# Fitting a nanobody to a charged face of CheD

How can a binder grip a surface that water already suits so well? On this face of the chemoreceptor glutamine deamidase CheD, strands bearing arginines and glutamates lie beside glycine-rich loops with exposed backbone. Each polar group a binder covers must give up water, and the new contacts have to repay that cost.

The target sequence: MSTTEAVVIKVGIADVKIARFPDTIRTSGLGSCVGLVLYDKEKQTAGLVHVMLPDSTLSKTAELNRAKYADTAVQTTIDMLIEAGCRKFALKAKLAGGSEMFKFKSTNDLMKIGPRNVLAIKEQLSLFNIPIISEDTGGSSGRTIEFEPKSCMLHIRTVKQGEKTI

The starting nanobody: EVKLVESGGGLVQPGGSLRLSCAASGSISSLDDMGWYRQTPGKQRDLVADIFDNGIAYYGDSVKGRFTISRDNTKNTVYLQMNSLKPEDTAVYYCYGDTFRGPEYWGQGTQVTVSS

Modelled complex:
């Protein structure tokens, strides 16, 4: 009987990837960005997307990075999970990030990208009827998160605030 | 086990600049973020700057716009460029490295003194 060695799949800024047990999936440097996990517990499969901006209409290029924007990233992650054999009706969400990191340029709420990213992702999840099981959003510190498809636990390390699991 | 070695501290006049370096060695593949904290006597360590392996950086409010952190993953070294230094920046600066779900590591500290 051979042993399969688990790897940590790393997801970069404005990117999305899929992991299956025994692998885990991680993204780091979440400030105003949001890390969104969509997962199917019975299939032990998850997608993690590192979302930067709330709305793809802000794109100035003809070639759209669908992982970068909340309104395209949720759909894209769902599509990738379905192609990987997951069941749309079973998908659940966990998310983290959305800190208020850039107060030095403005004093009004329209410039707070973090909370806007969180809201936009939640609106997309509601549109697709995907329940949010847990979240760790807001605050003012950077985060690294890692999801384990078998346990469905999201491990979170927040700068200056230590670790938690949701 | 990770070891962190700081260098670059010293005495500088207000408005001056210093560049701190911190070299990491040992089991460095386990590090997630690295950065700098500073401490004045009788106070807790305050975050100065933090940088992740993907280059995303965060700064304490009192140093934004004046300090820049950078990371060279090929040399496993972080740098703190400190510009427009003020007397209130006087502190011991500690290099910091943290692992995801593991121990944190600290350097021995380097004194920065800003005095006219």

All structures and binding changes here were computed, and none was measured at the bench. Residues are numbered sequentially along each chain, without an antibody numbering scheme. Each mutant was built on the best design so far and compared with it.

## 1. Asp32Gln/Arg101Asn

We began with Asp32Gln/Arg101Asn, which badly hurt predicted binding. In CDR1, Asp32 had hydrogen-bonded to the target's Thr144 and paired with its Arg157, while Arg101 in CDR3 had paired with target Glu148. The mutant could not be placed reliably. Neutral amides cannot form salt bridges, a plausible cause, though either replacement might have been responsible.

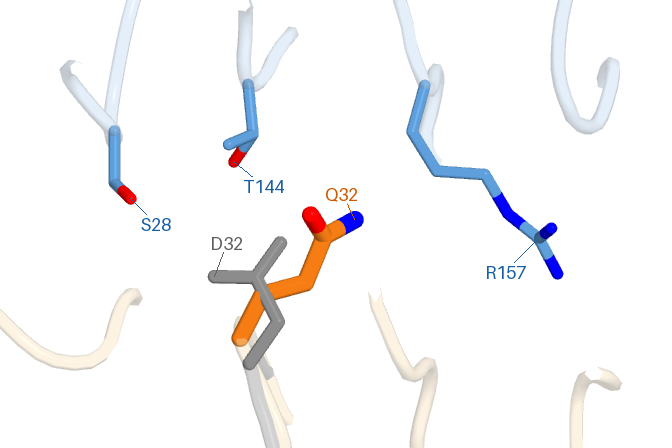
Asp32Gln near target Ser28, Thr144 and Arg157, with the old side chain gray, the new one orange and target residues blue. Here and below, any dashes link polar atoms that lie close in one sampled model; the description keeps to bonds found in a majority of the models.

## 2. Phe100Leu/Arg101His

Judged against the starting design, Phe100Leu/Arg101His diminished predicted binding and left the binder's position uncertain. Phe100, in CDR3, had lain across the target's Arg26, Thr144, Ile145, Glu146, His155 and Arg157. Leucine lacks that flat face, and histidine is shorter than arginine and mostly uncharged, so both may have fitted less well.

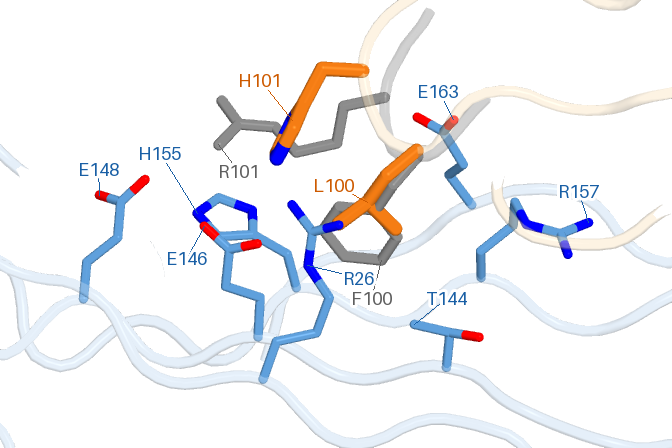
Phe100Leu/Arg101His laid onto the earlier pose, near target Arg26, Glu148, His155 and Arg157.

## 3. Tyr58Phe

With Tyr58Phe, the modelled interaction gained strength. In CDR2, the tyrosine had hydrogen-bonded to the backbone of target Gly29 and Gly31. Phenylalanine gave up those bonds, stayed against target Gly31, Met101 and Gly142, and also touched Ser141. Perhaps the bonds had never repaid the cost of burying a hydroxyl there. This became the best design so far.

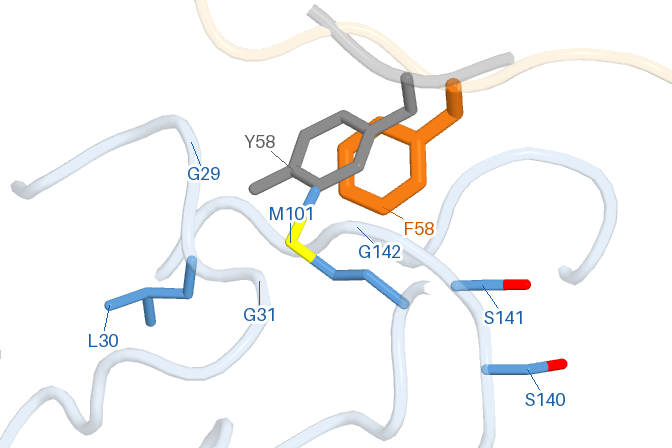
Tyr58Phe beside target Gly29, Gly31, Met101 and Gly142.

## 4. Phe52His/Asp53Tyr

In this binder, Phe52His/Asp53Tyr sharply reduced predicted binding, and no dependable arrangement emerged. Phe52, in CDR2, had covered target Gly29, Gly142, Arg143 and Val159, whereas Asp53 only grazed target Ser28. A polar imidazole may have suited that patch poorly, or the tyrosine may have been too bulky.

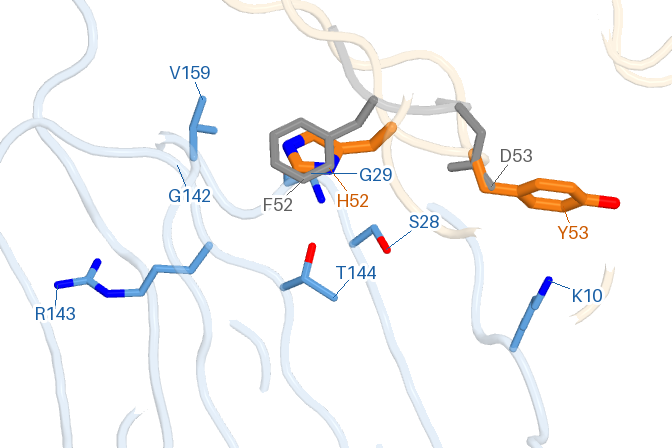
Phe52His/Asp53Tyr near target Ser28, Gly29, Gly142 and Val159.

## 5. Asn54Val/Arg101Met

Swapping in Asn54Val/Arg101Met gave a weaker predicted binder. Valine kept this CDR2 position against target Ile13 but lost the hydrogen bond to the backbone of Ser28. Methionine preserved contact with target His155 and a backbone bond to Glu163, but lost the Glu148 salt bridge and the His155 hydrogen bond. Nonpolar contact apparently could not stand in for the polar links.

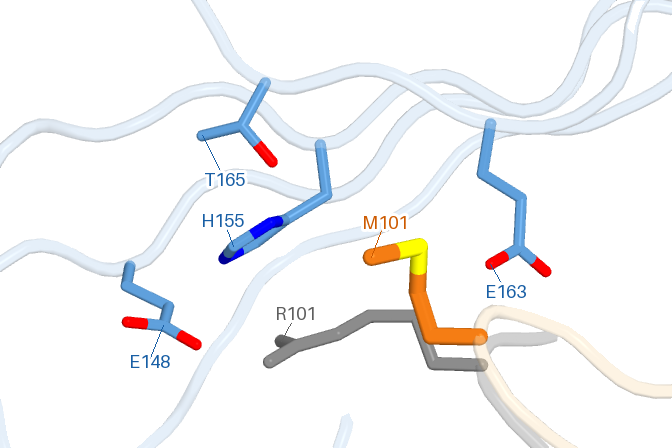
Arg101Met beside target Glu148, His155 and Glu163.

## 6. Asp33Tyr/Asn54Thr

Next came Asp33Tyr/Asn54Thr, which hurt computed binding severely and left the docking unresolved. Asp33, in CDR1, had formed a salt bridge with target Arg157, which tyrosine cannot reproduce. The shorter threonine might also have missed Asn54's bond to the target backbone at Ser28.

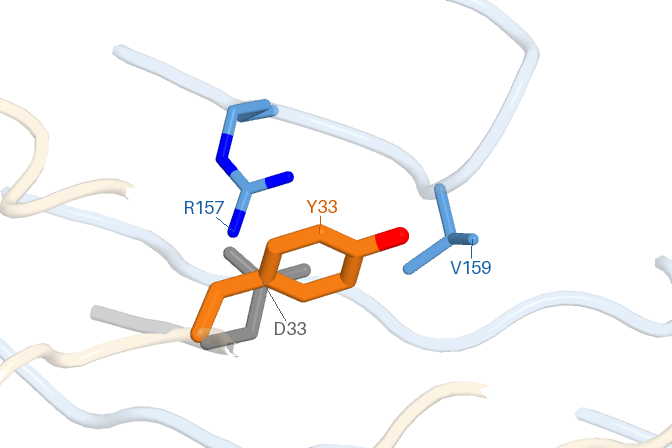
Asp33Tyr laid onto the earlier pose, near target Arg157 and Val159.

## 7. Phe100Trp

Against the best design so far, Phe100Trp diminished predicted binding. Tryptophan kept the phenylalanine's partners, reached target Ile156 and hydrogen-bonded to Glu146. Elsewhere, the hydrogen bond to target Ser28 passed from the binder's Asp32 to its Asp53. The added contacts did not explain the loss, though the larger ring may have nudged the binder out of place.

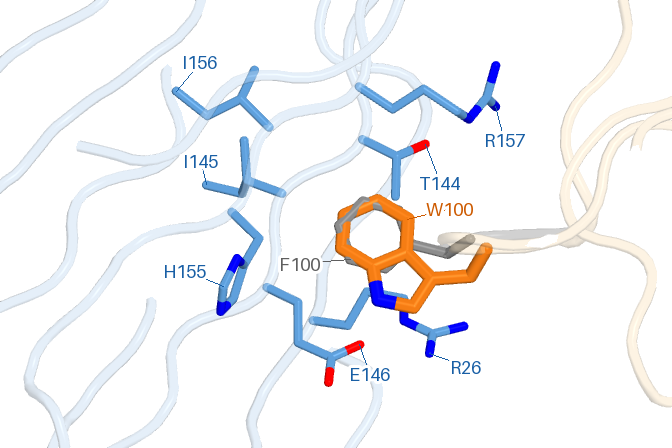
Phe100Trp against target Arg26, Glu146, Ile156 and Arg157.

## 8. Phe52Ser/Phe58Thr

The modelled interaction of Phe52Ser/Phe58Thr lost a great deal of strength, and its geometry was unreliable. Phe52 had covered target Gly29 and Val159, and Phe58 had met target Gly31 and Met101. Removing both rings probably left too little surface against these loops, but their separate effects could not be told apart.

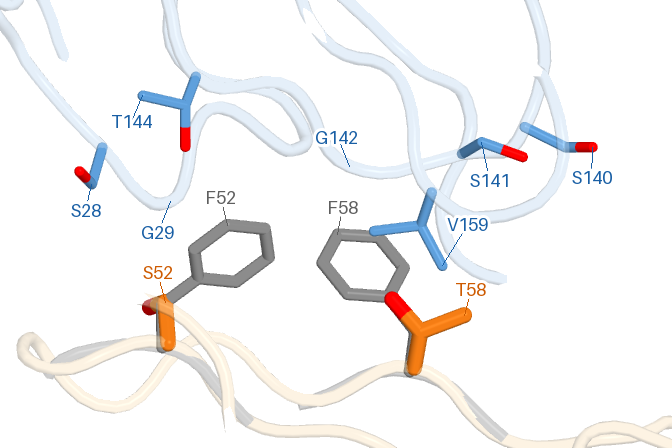
Phe52Ser/Phe58Thr laid onto the earlier pose, near target Gly29, Ser141, Gly142 and Val159.

## 9. Asp98Thr/Thr99Ala

In CDR3, Asp98Thr/Thr99Ala boosted predicted binding. Thr98 still leaned on target Arg157 but lost the salt bridge, and Ala99 had no lasting contact where threonine had brushed that arginine. The contacts offered no clear explanation. Because the binder's Asp33 already paired with Arg157, another carboxylate may have been dispensable. Both replacements were carried forward.

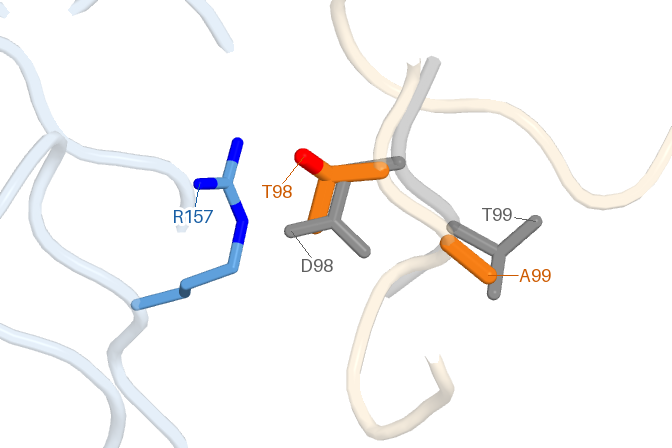
Asp98Thr/Thr99Ala beside target Arg157.

## 10. Phe100Ile/Arg101Tyr

Introducing Phe100Ile/Arg101Tyr produced a far weaker predicted binder with no settled placement. Branched isoleucine probably could not spread across the target's strands as Phe100 had, and tyrosine offered no positive charge to target Glu148. Either loss could have mattered.

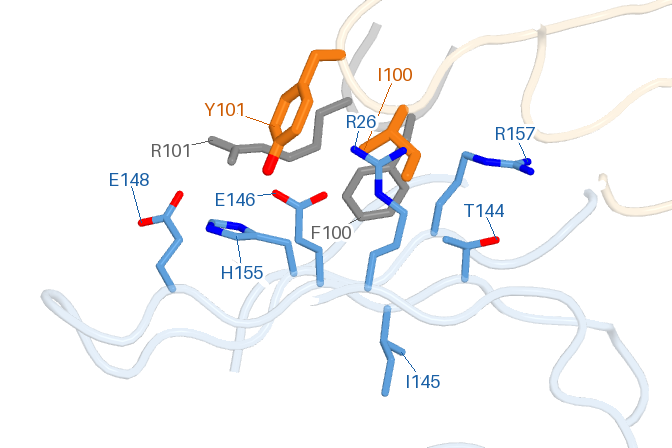
Phe100Ile/Arg101Tyr laid onto the earlier pose, near target Arg26, Glu146, Glu148 and His155.

## 11. Ser29Phe/Phe58Tyr

We then evaluated Ser29Phe/Phe58Tyr, which hurt predicted binding. The binder's position 29, in CDR1, made no sustained contact before or after. Tyr58 regained its bonds to the backbone of target Gly29 and Gly31. The result agreed with the earlier preference for phenylalanine over tyrosine, although Phe29 could have acted indirectly.

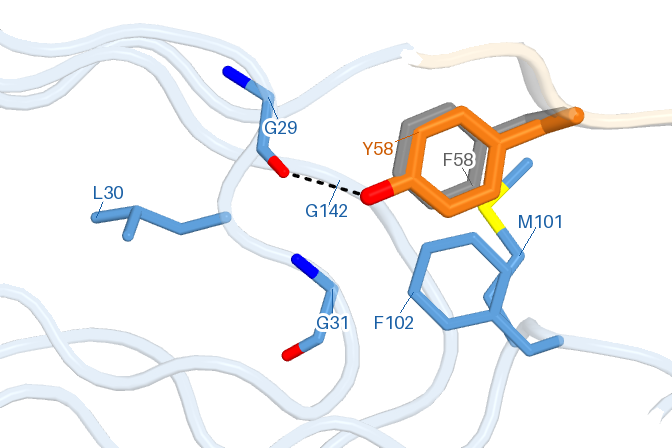
Phe58Tyr beside target Gly29, Gly31, Met101 and Gly142.

## 12. Asp32Tyr/Asp53Asn

Relative to the best design so far, Asp32Tyr/Asp53Asn greatly diminished predicted binding, and the complex could not be modelled with confidence. Asp32 had hydrogen-bonded to target Ser28 and Thr144, and Asp53 had paired with target Lys10. Both charges disappeared, and tyrosine may have crowded a spot that suited a compact acceptor.

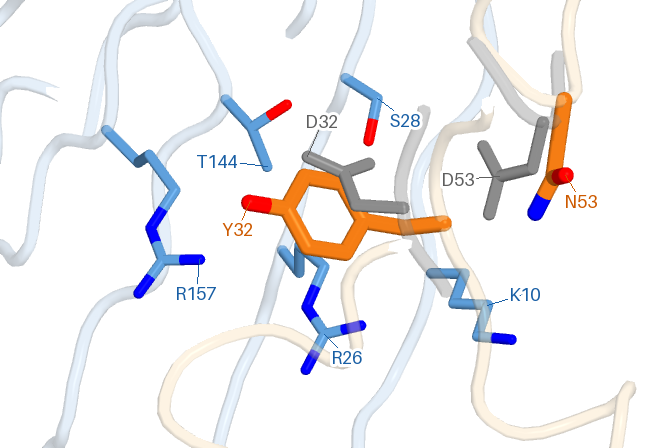
Asp32Tyr/Asp53Asn near target Lys10, Ser28 and Thr144.

## 13. Phe58Thr/Thr98Tyr

With Phe58Thr/Thr98Tyr, the computed interaction gained strength. Thr58 gave up the ring's contacts with target Gly31 and Met101, instead touching Ser141 and Val159 and hydrogen-bonding to the backbone of Gly142. Tyr98 rested on target Arg157 and reached Glu163 with a hydrogen bond.

The neighbors shifted too. The binder's Asn54 moved its bond from the backbone of target Ser28 to that of Gly29, Arg101 gained a salt bridge to target Glu146, and Asp53 lost its pairing with target Lys10. Neither replacement could claim the credit alone, and both were kept. Since Thr58 was tolerated here, Phe52Ser became the likelier culprit in mutant 8.

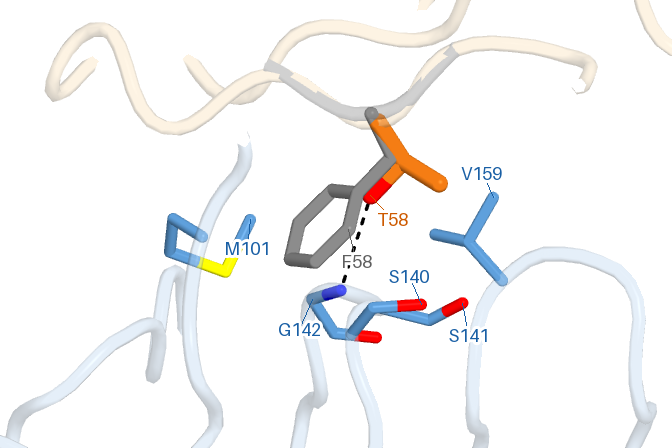
Phe58Thr, with the old binder laid onto the new pose, near target Met101, Ser141, Gly142 and Val159.

## 14. Asn54Tyr/Tyr98Trp

In this background, Asn54Tyr/Tyr98Trp steeply reduced predicted binding and left the orientation in doubt. Asn54 had bonded to the target backbone at Gly29, and Tyr98 to target Glu163. Larger rings may have been unable to keep those bonds in the available space.

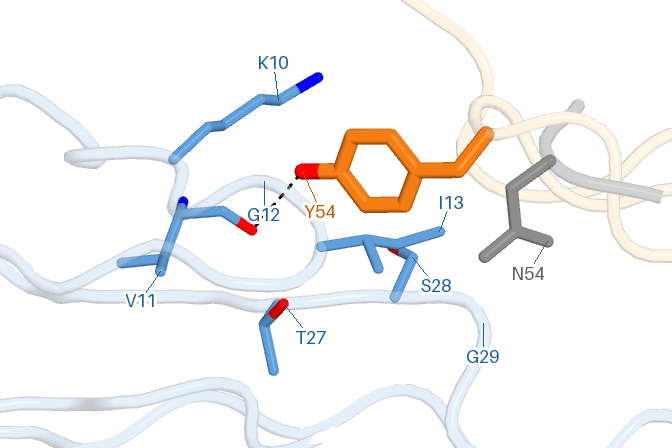
Asn54Tyr near target Ile13, Ser28 and Gly29.

## 15. Asp32Ser/Tyr98Trp

Substituting Asp32Ser/Tyr98Trp made for a much weaker predicted binder. Ser32 scarcely reached target Thr144 and lost the aspartate's hydrogen bonds to it and to Ser28. Trp98 lay against target Arg157 and Glu163 without the tyrosine's hydrogen bond, and the binder's Thr58 lost its bond to target Gly142. Contact alone seemed a poor substitute for these directional links.

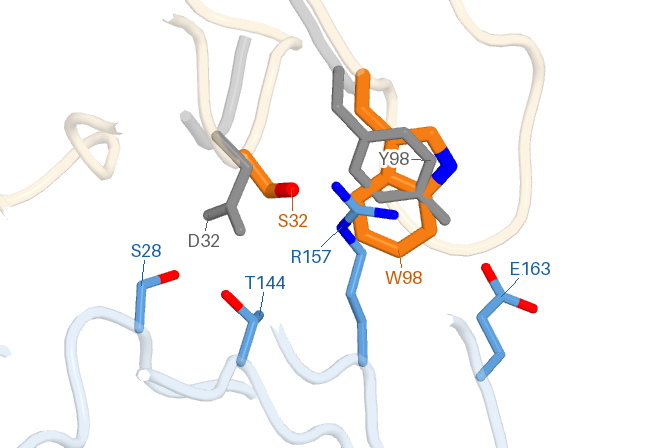
Asp32Ser/Tyr98Trp near target Ser28, Thr144, Arg157 and Glu163.

## 16. Ile56Lys/Phe100Trp

When evaluated, Ile56Lys/Phe100Trp hurt predicted binding heavily and yielded no trustworthy complex. Ile56, in CDR2, had covered target Gly29 and Gly31, which offer lysine no countercharge. Trp100 had already been unfavorable alone, so the lysine's share was unclear.

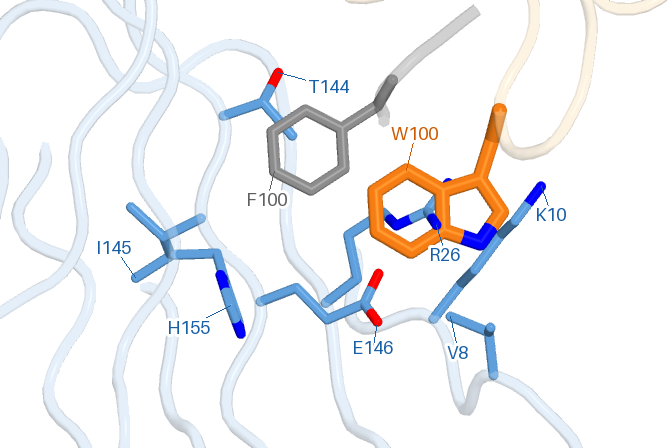
Phe100Trp laid onto the earlier pose, near target Arg26, Thr144, Glu146 and His155.

## 17. Ser29Asp/Asp50Gln

Compared with the best design so far, Ser29Asp/Asp50Gln strongly diminished predicted binding. The binder's position 29 lost a glancing contact with target Lys10, while Gln50 in CDR2 touched target Val159 as aspartate had. Those small changes explained little. The effect may have been indirect, since Asp32 lost its bond to target Ser28 and Asn54 switched back from target Gly29 to Ser28.

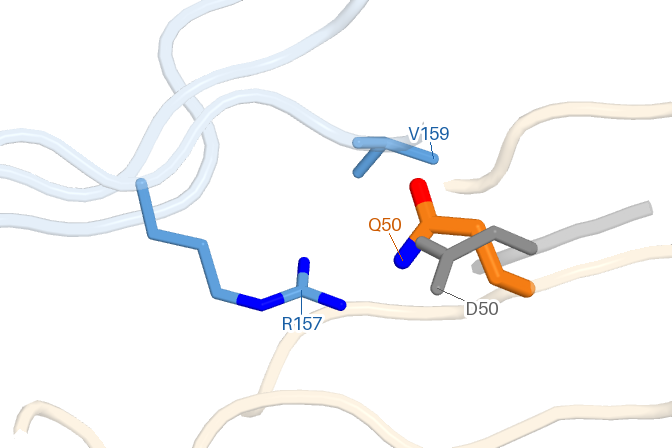
Asp50Gln beside target Arg157 and Val159.

## 18. Ile56Leu/Arg101Tyr

The modelled interaction of Ile56Leu/Arg101Tyr lost much of its strength, and the binder's location became uncertain. Tyrosine could not reproduce Arg101's salt bridges to target Glu146 and Glu148. That seemed the likelier cause, although leucine's different branching might have disturbed the fit against target Gly29 and Gly31.

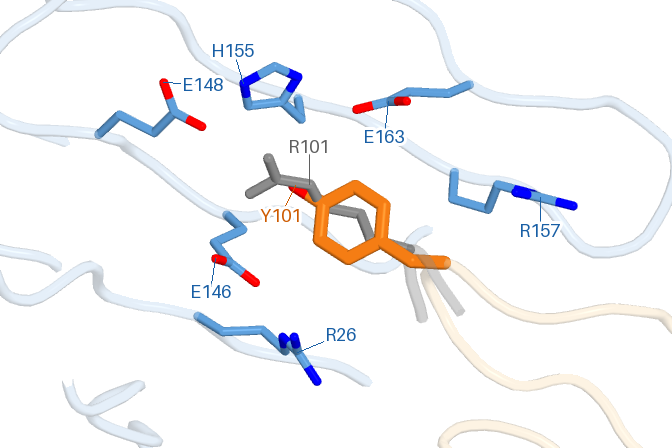
Arg101Tyr near target Glu146, Glu148 and His155.

## What this target asks of a binder

The best design overall was mutant 13, which differed from the start by Tyr58Thr/Asp98Tyr/Thr99Ala. It was predicted to bind far better than the starting nanobody, with a confidently modelled interface.

Its sequence: EVKLVESGGGLVQPGGSLRLSCAASGSISSLDDMGWYRQTPGKQRDLVADIFDNGIATYGDSVKGRFTISRDNTKNTVYLQMNSLKPEDTAVYYCYGYAFRGPEYWGQGTQVTVSS

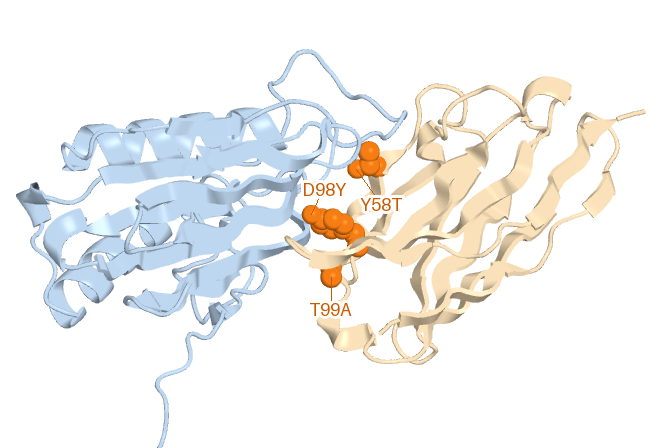
The final complex, with the target pale blue, the binder pale orange and the side chains that differ from the start as orange spheres.

Along the target's strands, the predictions favored a phenylalanine at binder position 100, supported by well-placed polar groups. Asp32 bonded to target Ser28 and Thr144, Asp33 paired with target Arg157, and Arg101 paired with target Glu146 and Glu148. Position 98 needed no charge, and a tyrosine there spanned target Arg157 and Glu163.

Over the target's loops, they favored nonpolar cover from the binder's Phe52 and Ile56, with the compact Asn54 and Thr58 bonding to exposed backbone. Framework Leu47 and CDR2 Asp50 added contact with target Val159.

The predictions argued against removing the charges at binder positions 32, 33 and 101, replacing Phe52, putting tyrosine at 58 or tryptophan at 98, and either enlarging Phe100 or making it aliphatic. Most of these warnings came from paired replacements and remain inferences. The single replacements suggested that fit mattered more than extra contact, since predicted binding improved when Phe58 shed hydrogen bonds and worsened when Trp100 added one.